Mutations in a minibinder against a tail assembly chaperone

Target, a tail assembly chaperone: MSNKPWLKKKDERVINVMGAEITLKKISFGDSRNAIQQAFQVDPFTKKSTVDATLLGVLRALYQIKDWNLTDEEGNKLPITLDTFDNLLDEDFVSQIIKEVQEISDEVKAEEKK

Starting binder: SPSSESSVEIFIEAIRKTAESTVDDIRRMAAASGNDDAEETEEKVEALMESFTRQIEEMLAKREAEEASN

Folding the sequences together gives this model.
């Protein structure tokens, strides 16, 4: 029996989003930091920080996806990358993925806090 | 279009949940690093919330313009 709470859990979940099967993994501390670093931009003139909300949402969802069965019209598996989200997936489908991945993450965090 | 209305609501909810989760992570990262600069941490949170609010407003305006041109 292994109980190593300092390691990232291997708990994987499969969800269905509009007919697609998506296998989730828990976001790591480093991935969360990287998503923040990529989405925050500092205006070099005003020194003010801004955040690209859509990019942040996509990156956080991307880092929580281990696998999916999405394919192009020829049946080739779509790579799990930012380019796929930006250039290949329907905007409404992307929004649904971001929402549902985050809902699962919130449920897991709530269970850990009780 | 009922589909358009549902999509806007889904986008708003997705962005709101993203903001909430990110705020939690920003504050946890500051606490874990022992960083005493609470002002810097809250500046990041404020920038996040301002940016999310603006982008939600832009999405609503864009959807309204697309529906009007249809």
């Amino acid at each position: 029996m292994s109980n190593k709470p300092w390691l990232k859990k291997k708990d994987e979940r499969v969800i269905n989003v509009m007919g697609a099967e998506i296998t989730l993994k828990k976001i790591s501390f480093g991935d969360s930091r990287n998503a923040i670093q990529q989405a925050f931009q500092v205006d070099p003139f005003t020194k003010k920080s801004t955040v690209d909300a859509t990019l942040l949402g996509v990156l956080r969802a991307l880092y929580q996806i281990k696998d999916w069965n999405l394919t192009d019209e020829e049946g080739n598996k779509l790579p799990i990358t930012l380019d796929t989200f930006d250039n290949l997936l329907d905007e409404d489908f992307v929004s649904q993925i971001i929402k549902e991945v985050q809902e699962i993450s919130d449920e897991v965090k709530a269970e850990e806090k009780k | 279009s009922p589909s358009s209305e549902s999509s806007v609501e889904i986008f708003i909810e997705a962005i709101r949940k993203t903001a909430e989760s990110t705020v939690d992570d920003i504050r946890r990262m500051a606490a874990a690093s022992g960083n005493d600069d609470a002002e810097e941490t809250e500046e990041k949170v404020e920038a996040l919330m301002e940016s999310f609010t603006r982008q939600i407003e832009e999405m609503l305006a864009k959807r309204e313009a697309e529906e009007a041109s249809n």

All structures and mutation effects described here come from computer prediction, not from measurement.

The first trial introduces I15L+S21T, and the modelled interface improves over the starting design. In the binder's first helix, Leu15 rests against target Ala53 as isoleucine did. Thr21 only grazes target Arg60, whereas serine hydrogen-bonded to Arg60 and Gln102. The contacts do not explain the gain, and neither mutation can be credited alone. Both are kept, and this design becomes the reference, the best so far, on which new mutations are made and judged.

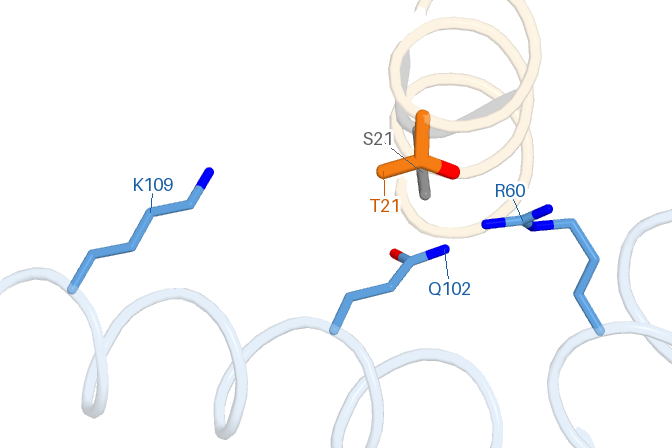
S21T beside target Arg60, Gln102 and Lys109, with the old side chain in gray, the new one in orange and the target's residues in blue. These views use one predicted model apiece and draw its polar contacts as dashes; the description keeps to bonds found in a majority of the models.

With D24E, computed binding is essentially unchanged. Neither acid makes a lasting contact with the target from this position in the first helix, so the longer side chain apparently has nothing to gain. Asp24 stays.

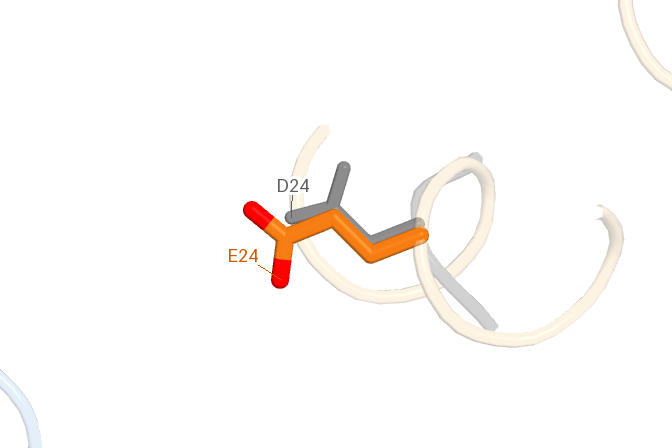
D24E, with no target residue near enough to be drawn.

F52K, in the second helix, is predicted to bind worse. The binder's Phe52 lies against target Ala53 and Leu56, while lysine loses Leu56 and hardly reaches Ala53. Binder Gln55 also gives up its hydrogen bond to the backbone of target Val51. A charged, flexible chain is probably a poor cover for this nonpolar patch, and new hydrogen bonds from binder Glu43 to target Ser49 do not make up the difference. Phe52 is retained.

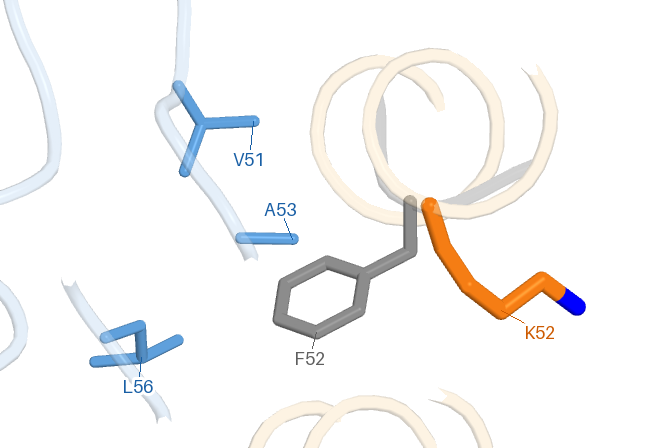
F52K with target Val51, Ala53 and Leu56.

The next trial, S7E+I10T, ranks lower than the reference. Near the start of the first helix, Ser7 hydrogen-bonds to target Asp92; glutamate forfeits that bond and sets one negative charge beside another. Thr10 keeps isoleucine's contact with target Ser95 but exchanges Lys99 for Gln96. Repulsion is a plausible cause, although the two changes are not separated. Neither is kept.

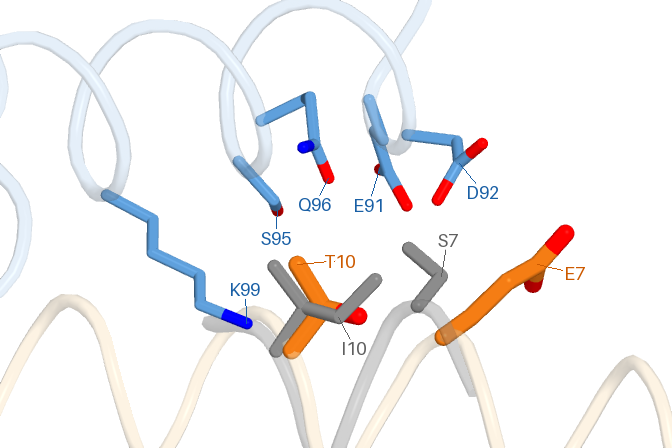
S7E+I10T with target Glu91, Asp92, Ser95, Gln96 and Lys99.

K44R leaves the modelled interface about as good as before. Lysine and arginine both lean on target Phe40 from the second helix, and each offers a long, positively charged side chain suited to an aromatic neighbor. The reference keeps lysine.

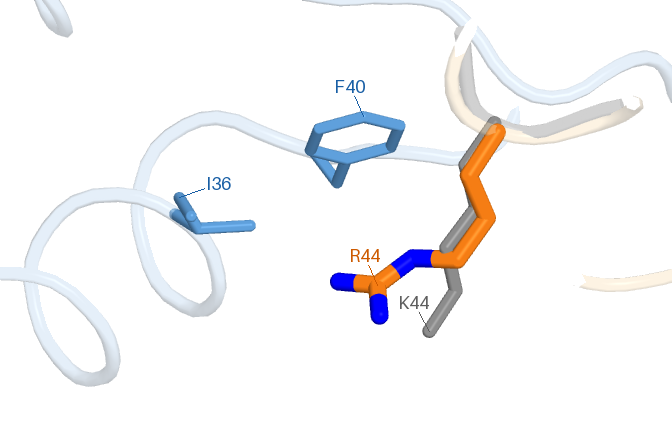
K44R with target Ile36 and Phe40.

For E13T, the ranking again holds steady. In the reference, Glu13 of the first helix has no persistent partner on the target, and threonine finds none either, which may be why removing the charge matters so little. The mutation is set aside.

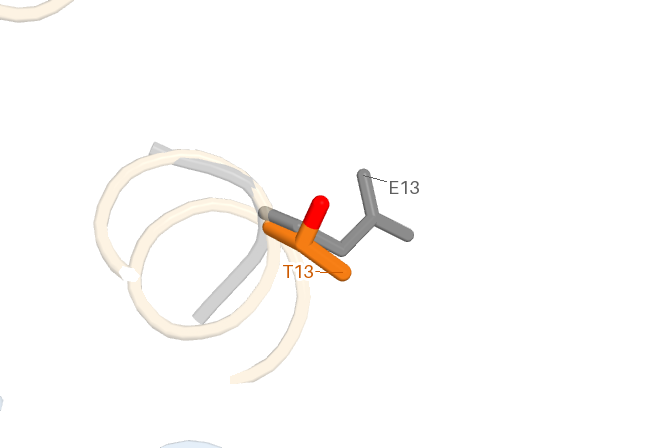
E13T, with no target residue within drawing range.

Computed binding goes down sharply with A14S+L48M. The binder's Ala14 sits against target Ile98, which serine only brushes. In the second helix, Met48 touches target Phe40 and Val51 just as leucine did. A hydroxyl may be unwelcome beside Ile98, or flexible methionine may fit less snugly, but such modest contact changes do not account for so large a loss. Both mutations are discarded.

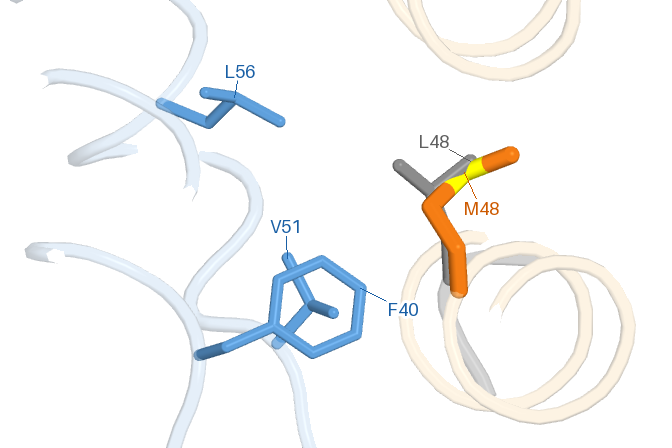
L48M with target Phe40, Val51 and Leu56.

L15E+T22V is predicted to bind much worse. Glu15 makes only glancing contact with target Ala53, Thr54 and Gly57, in place of leucine's packing on Ala53, and binder Thr18 loses touch with target Leu56 and Gly57. Val22 preserves threonine's contacts with target Ile36 and Leu56 and adds Arg60. A carboxylate on a largely nonpolar surface is the likelier problem, though valine is not tested alone. The reference stands.

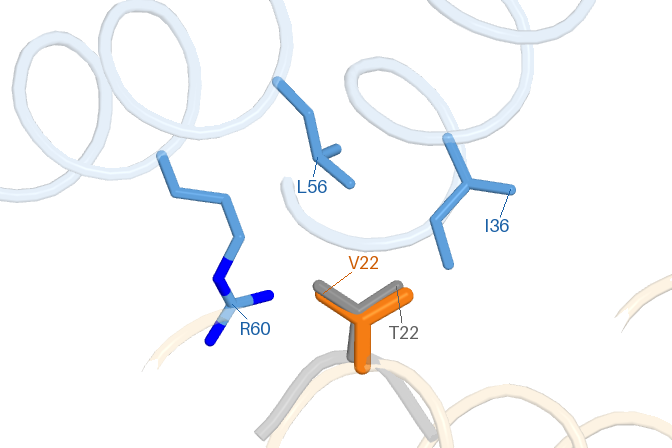
T22V with target Ile36, Leu56 and Arg60.

The pair I10K+A14T ranks level with the reference. Lys10 abandons isoleucine's contacts with target Ser95 and Lys99, while Thr14 reaches beyond Ile98 to target Lys99 and Gln102. Binder Thr21 gains a hydrogen bond to Gln102, but binder Leu15 and Thr18 lose packing. Gains and losses may cancel. The result suggests that Ile10 is replaceable and that position 14 can accept a small polar residue in this setting. Neither mutation is carried forward.

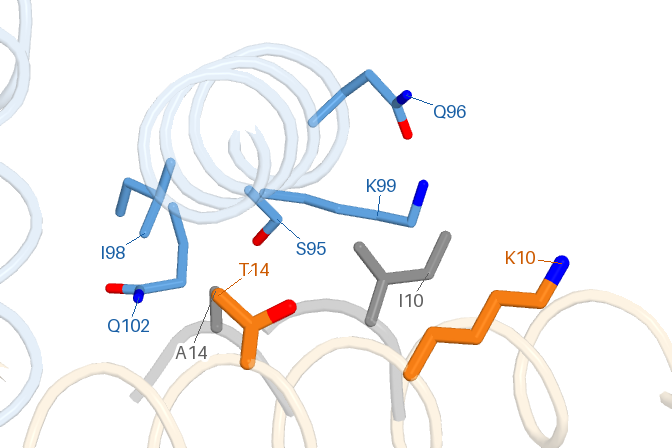
I10K+A14T with target Ser95, Gln96, Ile98, Lys99 and Gln102.

Under A14L+S51D, the modelled interface deteriorates markedly. Leu14 touches target Gly57 as well as Ile98. In the second helix, Asp51 still lies against target Val51 but lacks serine's hydrogen bond to its backbone, and binder Ala47 and Phe52 lose their respective contacts with target Ser49 and Leu56. Leucine may be too bulky, or aspartate may unsettle the second helix's fit because it cannot donate a hydrogen bond as serine can. With the cause unresolved, both are dropped.

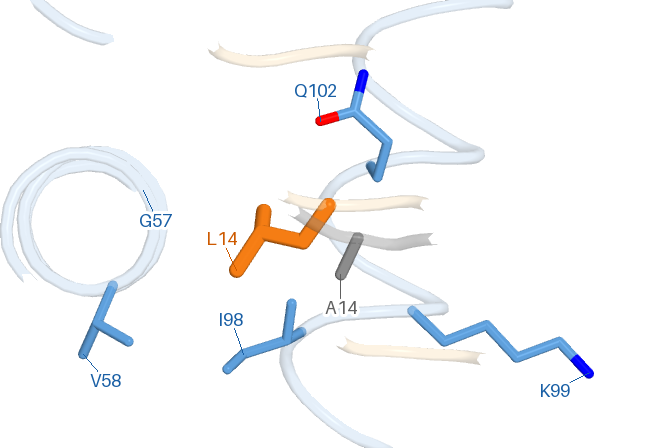
A14L with target Gly57, Val58, Ile98, Lys99 and Gln102.

F11H lowers computed binding. In the first helix, Phe11 packs against target Thr54, Ser95 and Ile98. Histidine leaves Thr54 and Ile98, touching target Glu91 and Ser95 and hydrogen-bonding to Asp92 and Ser95. Such bonds must compete with water, and they seem not to repay the loss of nonpolar contact. Phe11 remains.

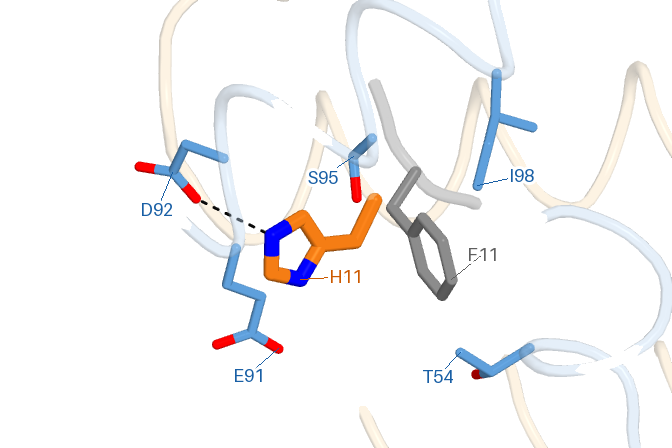
F11H with target Thr54, Glu91, Asp92, Ser95 and Ile98.

At the same position, F11L is predicted to bind about as well as the reference. Leucine also loses target Thr54 and touches Ser95 and Ile98 only lightly. Set beside histidine, it suggests that nonpolar character near Ile98 matters more than an aromatic ring. The reference is unchanged.

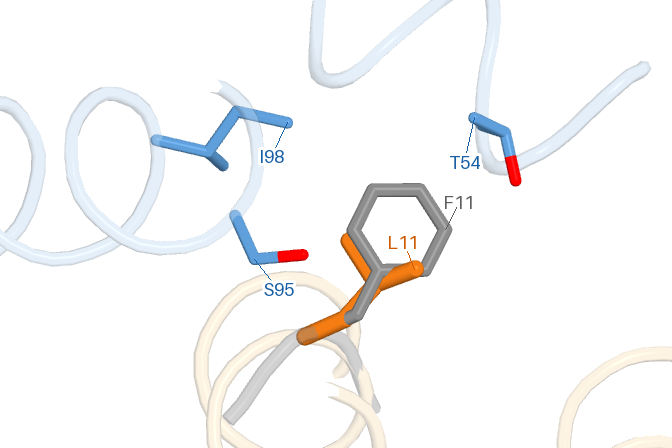
F11L with target Thr54, Ser95 and Ile98.

The combination F11H+M29Y ranks far lower. His11 now retains only target Ser95. Farther along the first helix, Met29 nestles among target Phe29, Ser32, Arg33 and Ile36, whereas tyrosine keeps just Phe29 and Arg33. Binder Glu20 also comes near the like-charged target Asp106. Since F11H alone costs less, tyrosine probably adds to the loss, perhaps because its rigid ring fits poorly where methionine can bend. Neither mutation is adopted.

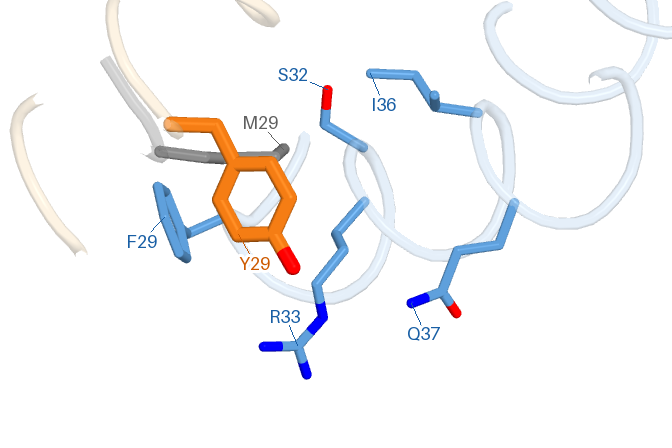
M29Y with target Phe29, Ser32, Arg33, Ile36 and Gln37.

With T18I, computed binding goes up. In the middle of the first helix, Thr18 touches target Leu56 and Gly57 and hydrogen-bonds to Gln102. Isoleucine packs against Leu56 and Gln102, and binder Thr21 takes over the hydrogen bonding to Gln102. The larger nonpolar side chain likely covers Leu56 better without leaving the glutamine unpartnered. The gain comes despite the loss of a salt bridge between binder Lys17 and target Asp106. This design becomes the reference.

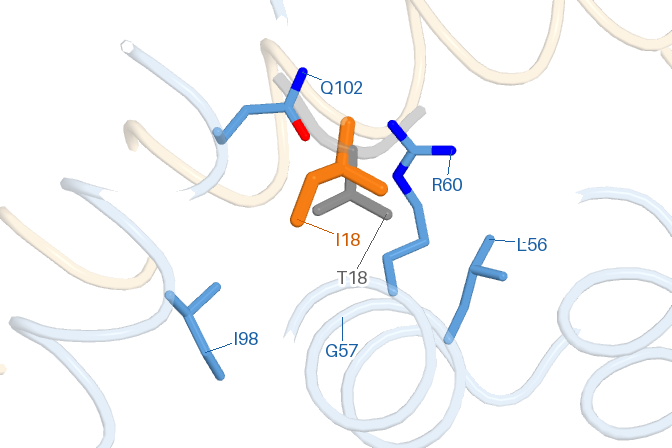
T18I with target Leu56, Gly57, Arg60, Ile98 and Gln102.

F11L+A47V improves the modelled interface. Leu11 keeps target Ile98 and gives up phenylalanine's contacts with Thr54 and Ser95. In the second helix, Ala47 reaches only target Ser49, but valine extends to Phe40 and Thr50 as well, covering more of the target's strands. Because F11L alone made little difference on the previous reference, valine is the probable source of the gain. Both mutations enter the reference.

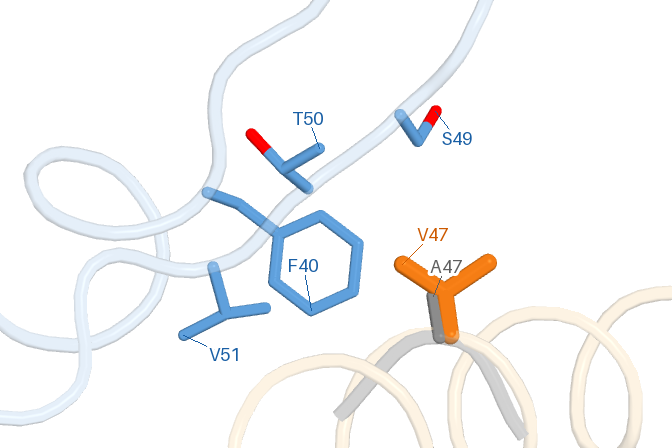
A47V with target Phe40, Ser49, Thr50 and Val51.

K17R+M29Q brings no clear change in computed binding. The binder's Lys17 only skims target Gln102, Glu103 and Asp106, while arginine rests on Gln102 and forms a salt bridge with Asp106. Gln29 keeps target Arg33 alone among methionine's partners. Arginine may offset that loss, or position 29 may tolerate a flexible chain of similar size more readily than a bulky ring. The pair is not kept.

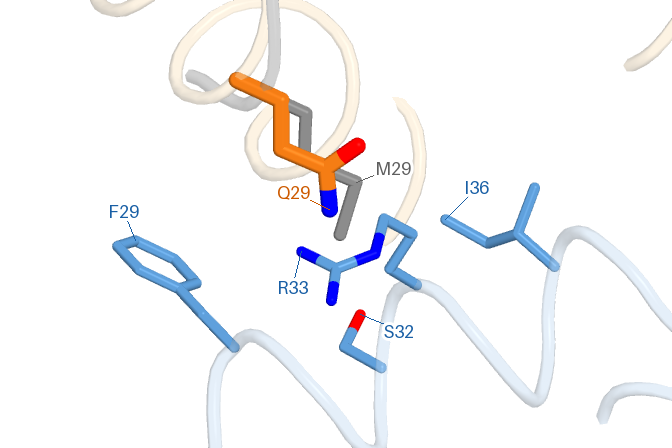
M29Q with target Phe29, Ser32, Arg33 and Ile36.

Tried on the current reference, K44R once more ranks about the same. Arginine contacts target Phe40 just as lysine does, so the two still appear interchangeable with binder Val47 now touching the same ring. Lys44 stays.

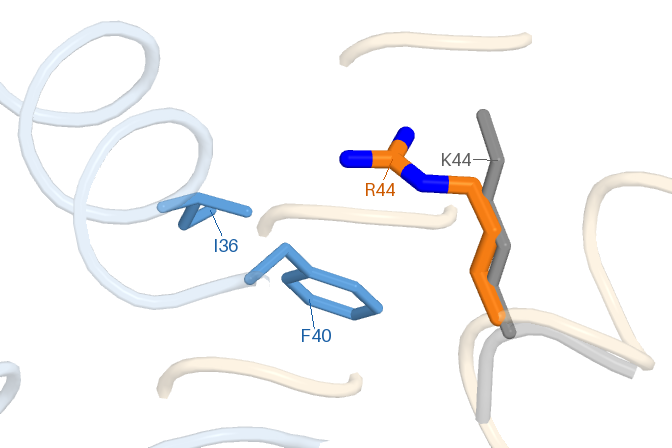
K44R on the updated reference, with target Ile36 and Phe40.

K17R+E67L is predicted to bind neither better nor worse. Arg17 again lies against target Gln102, more closely than lysine, but this time without the salt bridge to Asp106, so that bridge appears unreliable. Position 67, at the far end of the second helix, has no stable target contact as either glutamate or leucine. Neither mutation is retained.

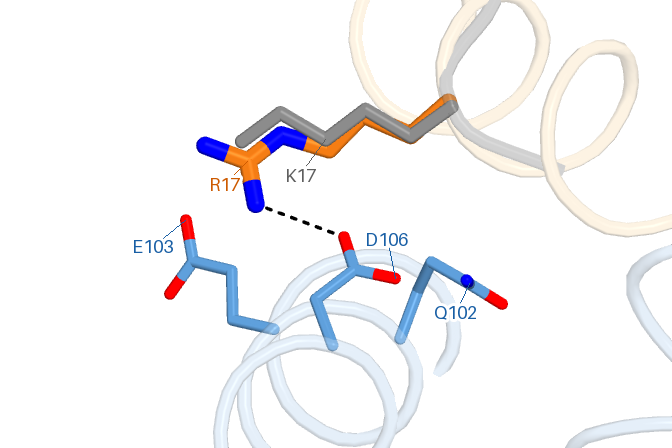
K17R with target Gln102, Glu103 and Asp106.

The best design overall carries F11L+I15L+T18I+S21T+A47V. It ranks far higher than the starting binder, and its interface is predicted with confidence.

Final binder: SPSSESSVEILIEALRKIAETTVDDIRRMAAASGNDDAEETEEKVEVLMESFTRQIEEMLAKREAEEASN

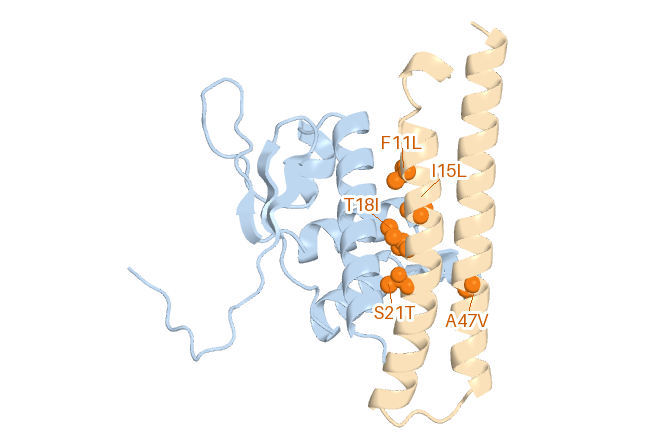
The final complex, with the target in pale blue, the binder in pale orange and the side chains that differ from the start as orange spheres.

The predictions favor a binder that covers this target's nonpolar surface with nonpolar side chains. Binder Ile18 and Phe52 meet target Leu56, Phe52 and Leu15 meet Ala53, and leucine or phenylalanine at binder position 11 meets Ile98. Position 14, also beside Ile98, is best left small, with alanine the safest choice. Along the target's strands, the favored arrangement has binder Val47 against Phe40, Ser49 and Thr50, Leu48 against Val51, and lysine or arginine at position 44 against Phe40. Binder Thr22 and Met29 cover target Ile36, although glutamine at 29 is tolerated alongside Arg17.

Polar contacts surround this packing. Binder Ser7 hydrogen-bonds to target Asp92, Thr21 to Gln102, and Ser51 and Gln55 to the backbone around Val51. Binder Asp25, never varied, pairs with target Arg60 and Lys109. Binder positions 13, 24 and 67 make no steady contact and accept the substitutions tried, while changes at 17 offer little.

The predictions most directly disfavor lysine at binder position 52 and histidine at 11, both of which put polar groups in place of nonpolar packing. Paired mutations also suggest avoiding tyrosine at 29 and acids at 7, 15 and 51, and they warrant caution with serine or leucine at 14 and methionine at 48. On this target, added hydrogen bonds are not predicted to compensate for lost nonpolar contact.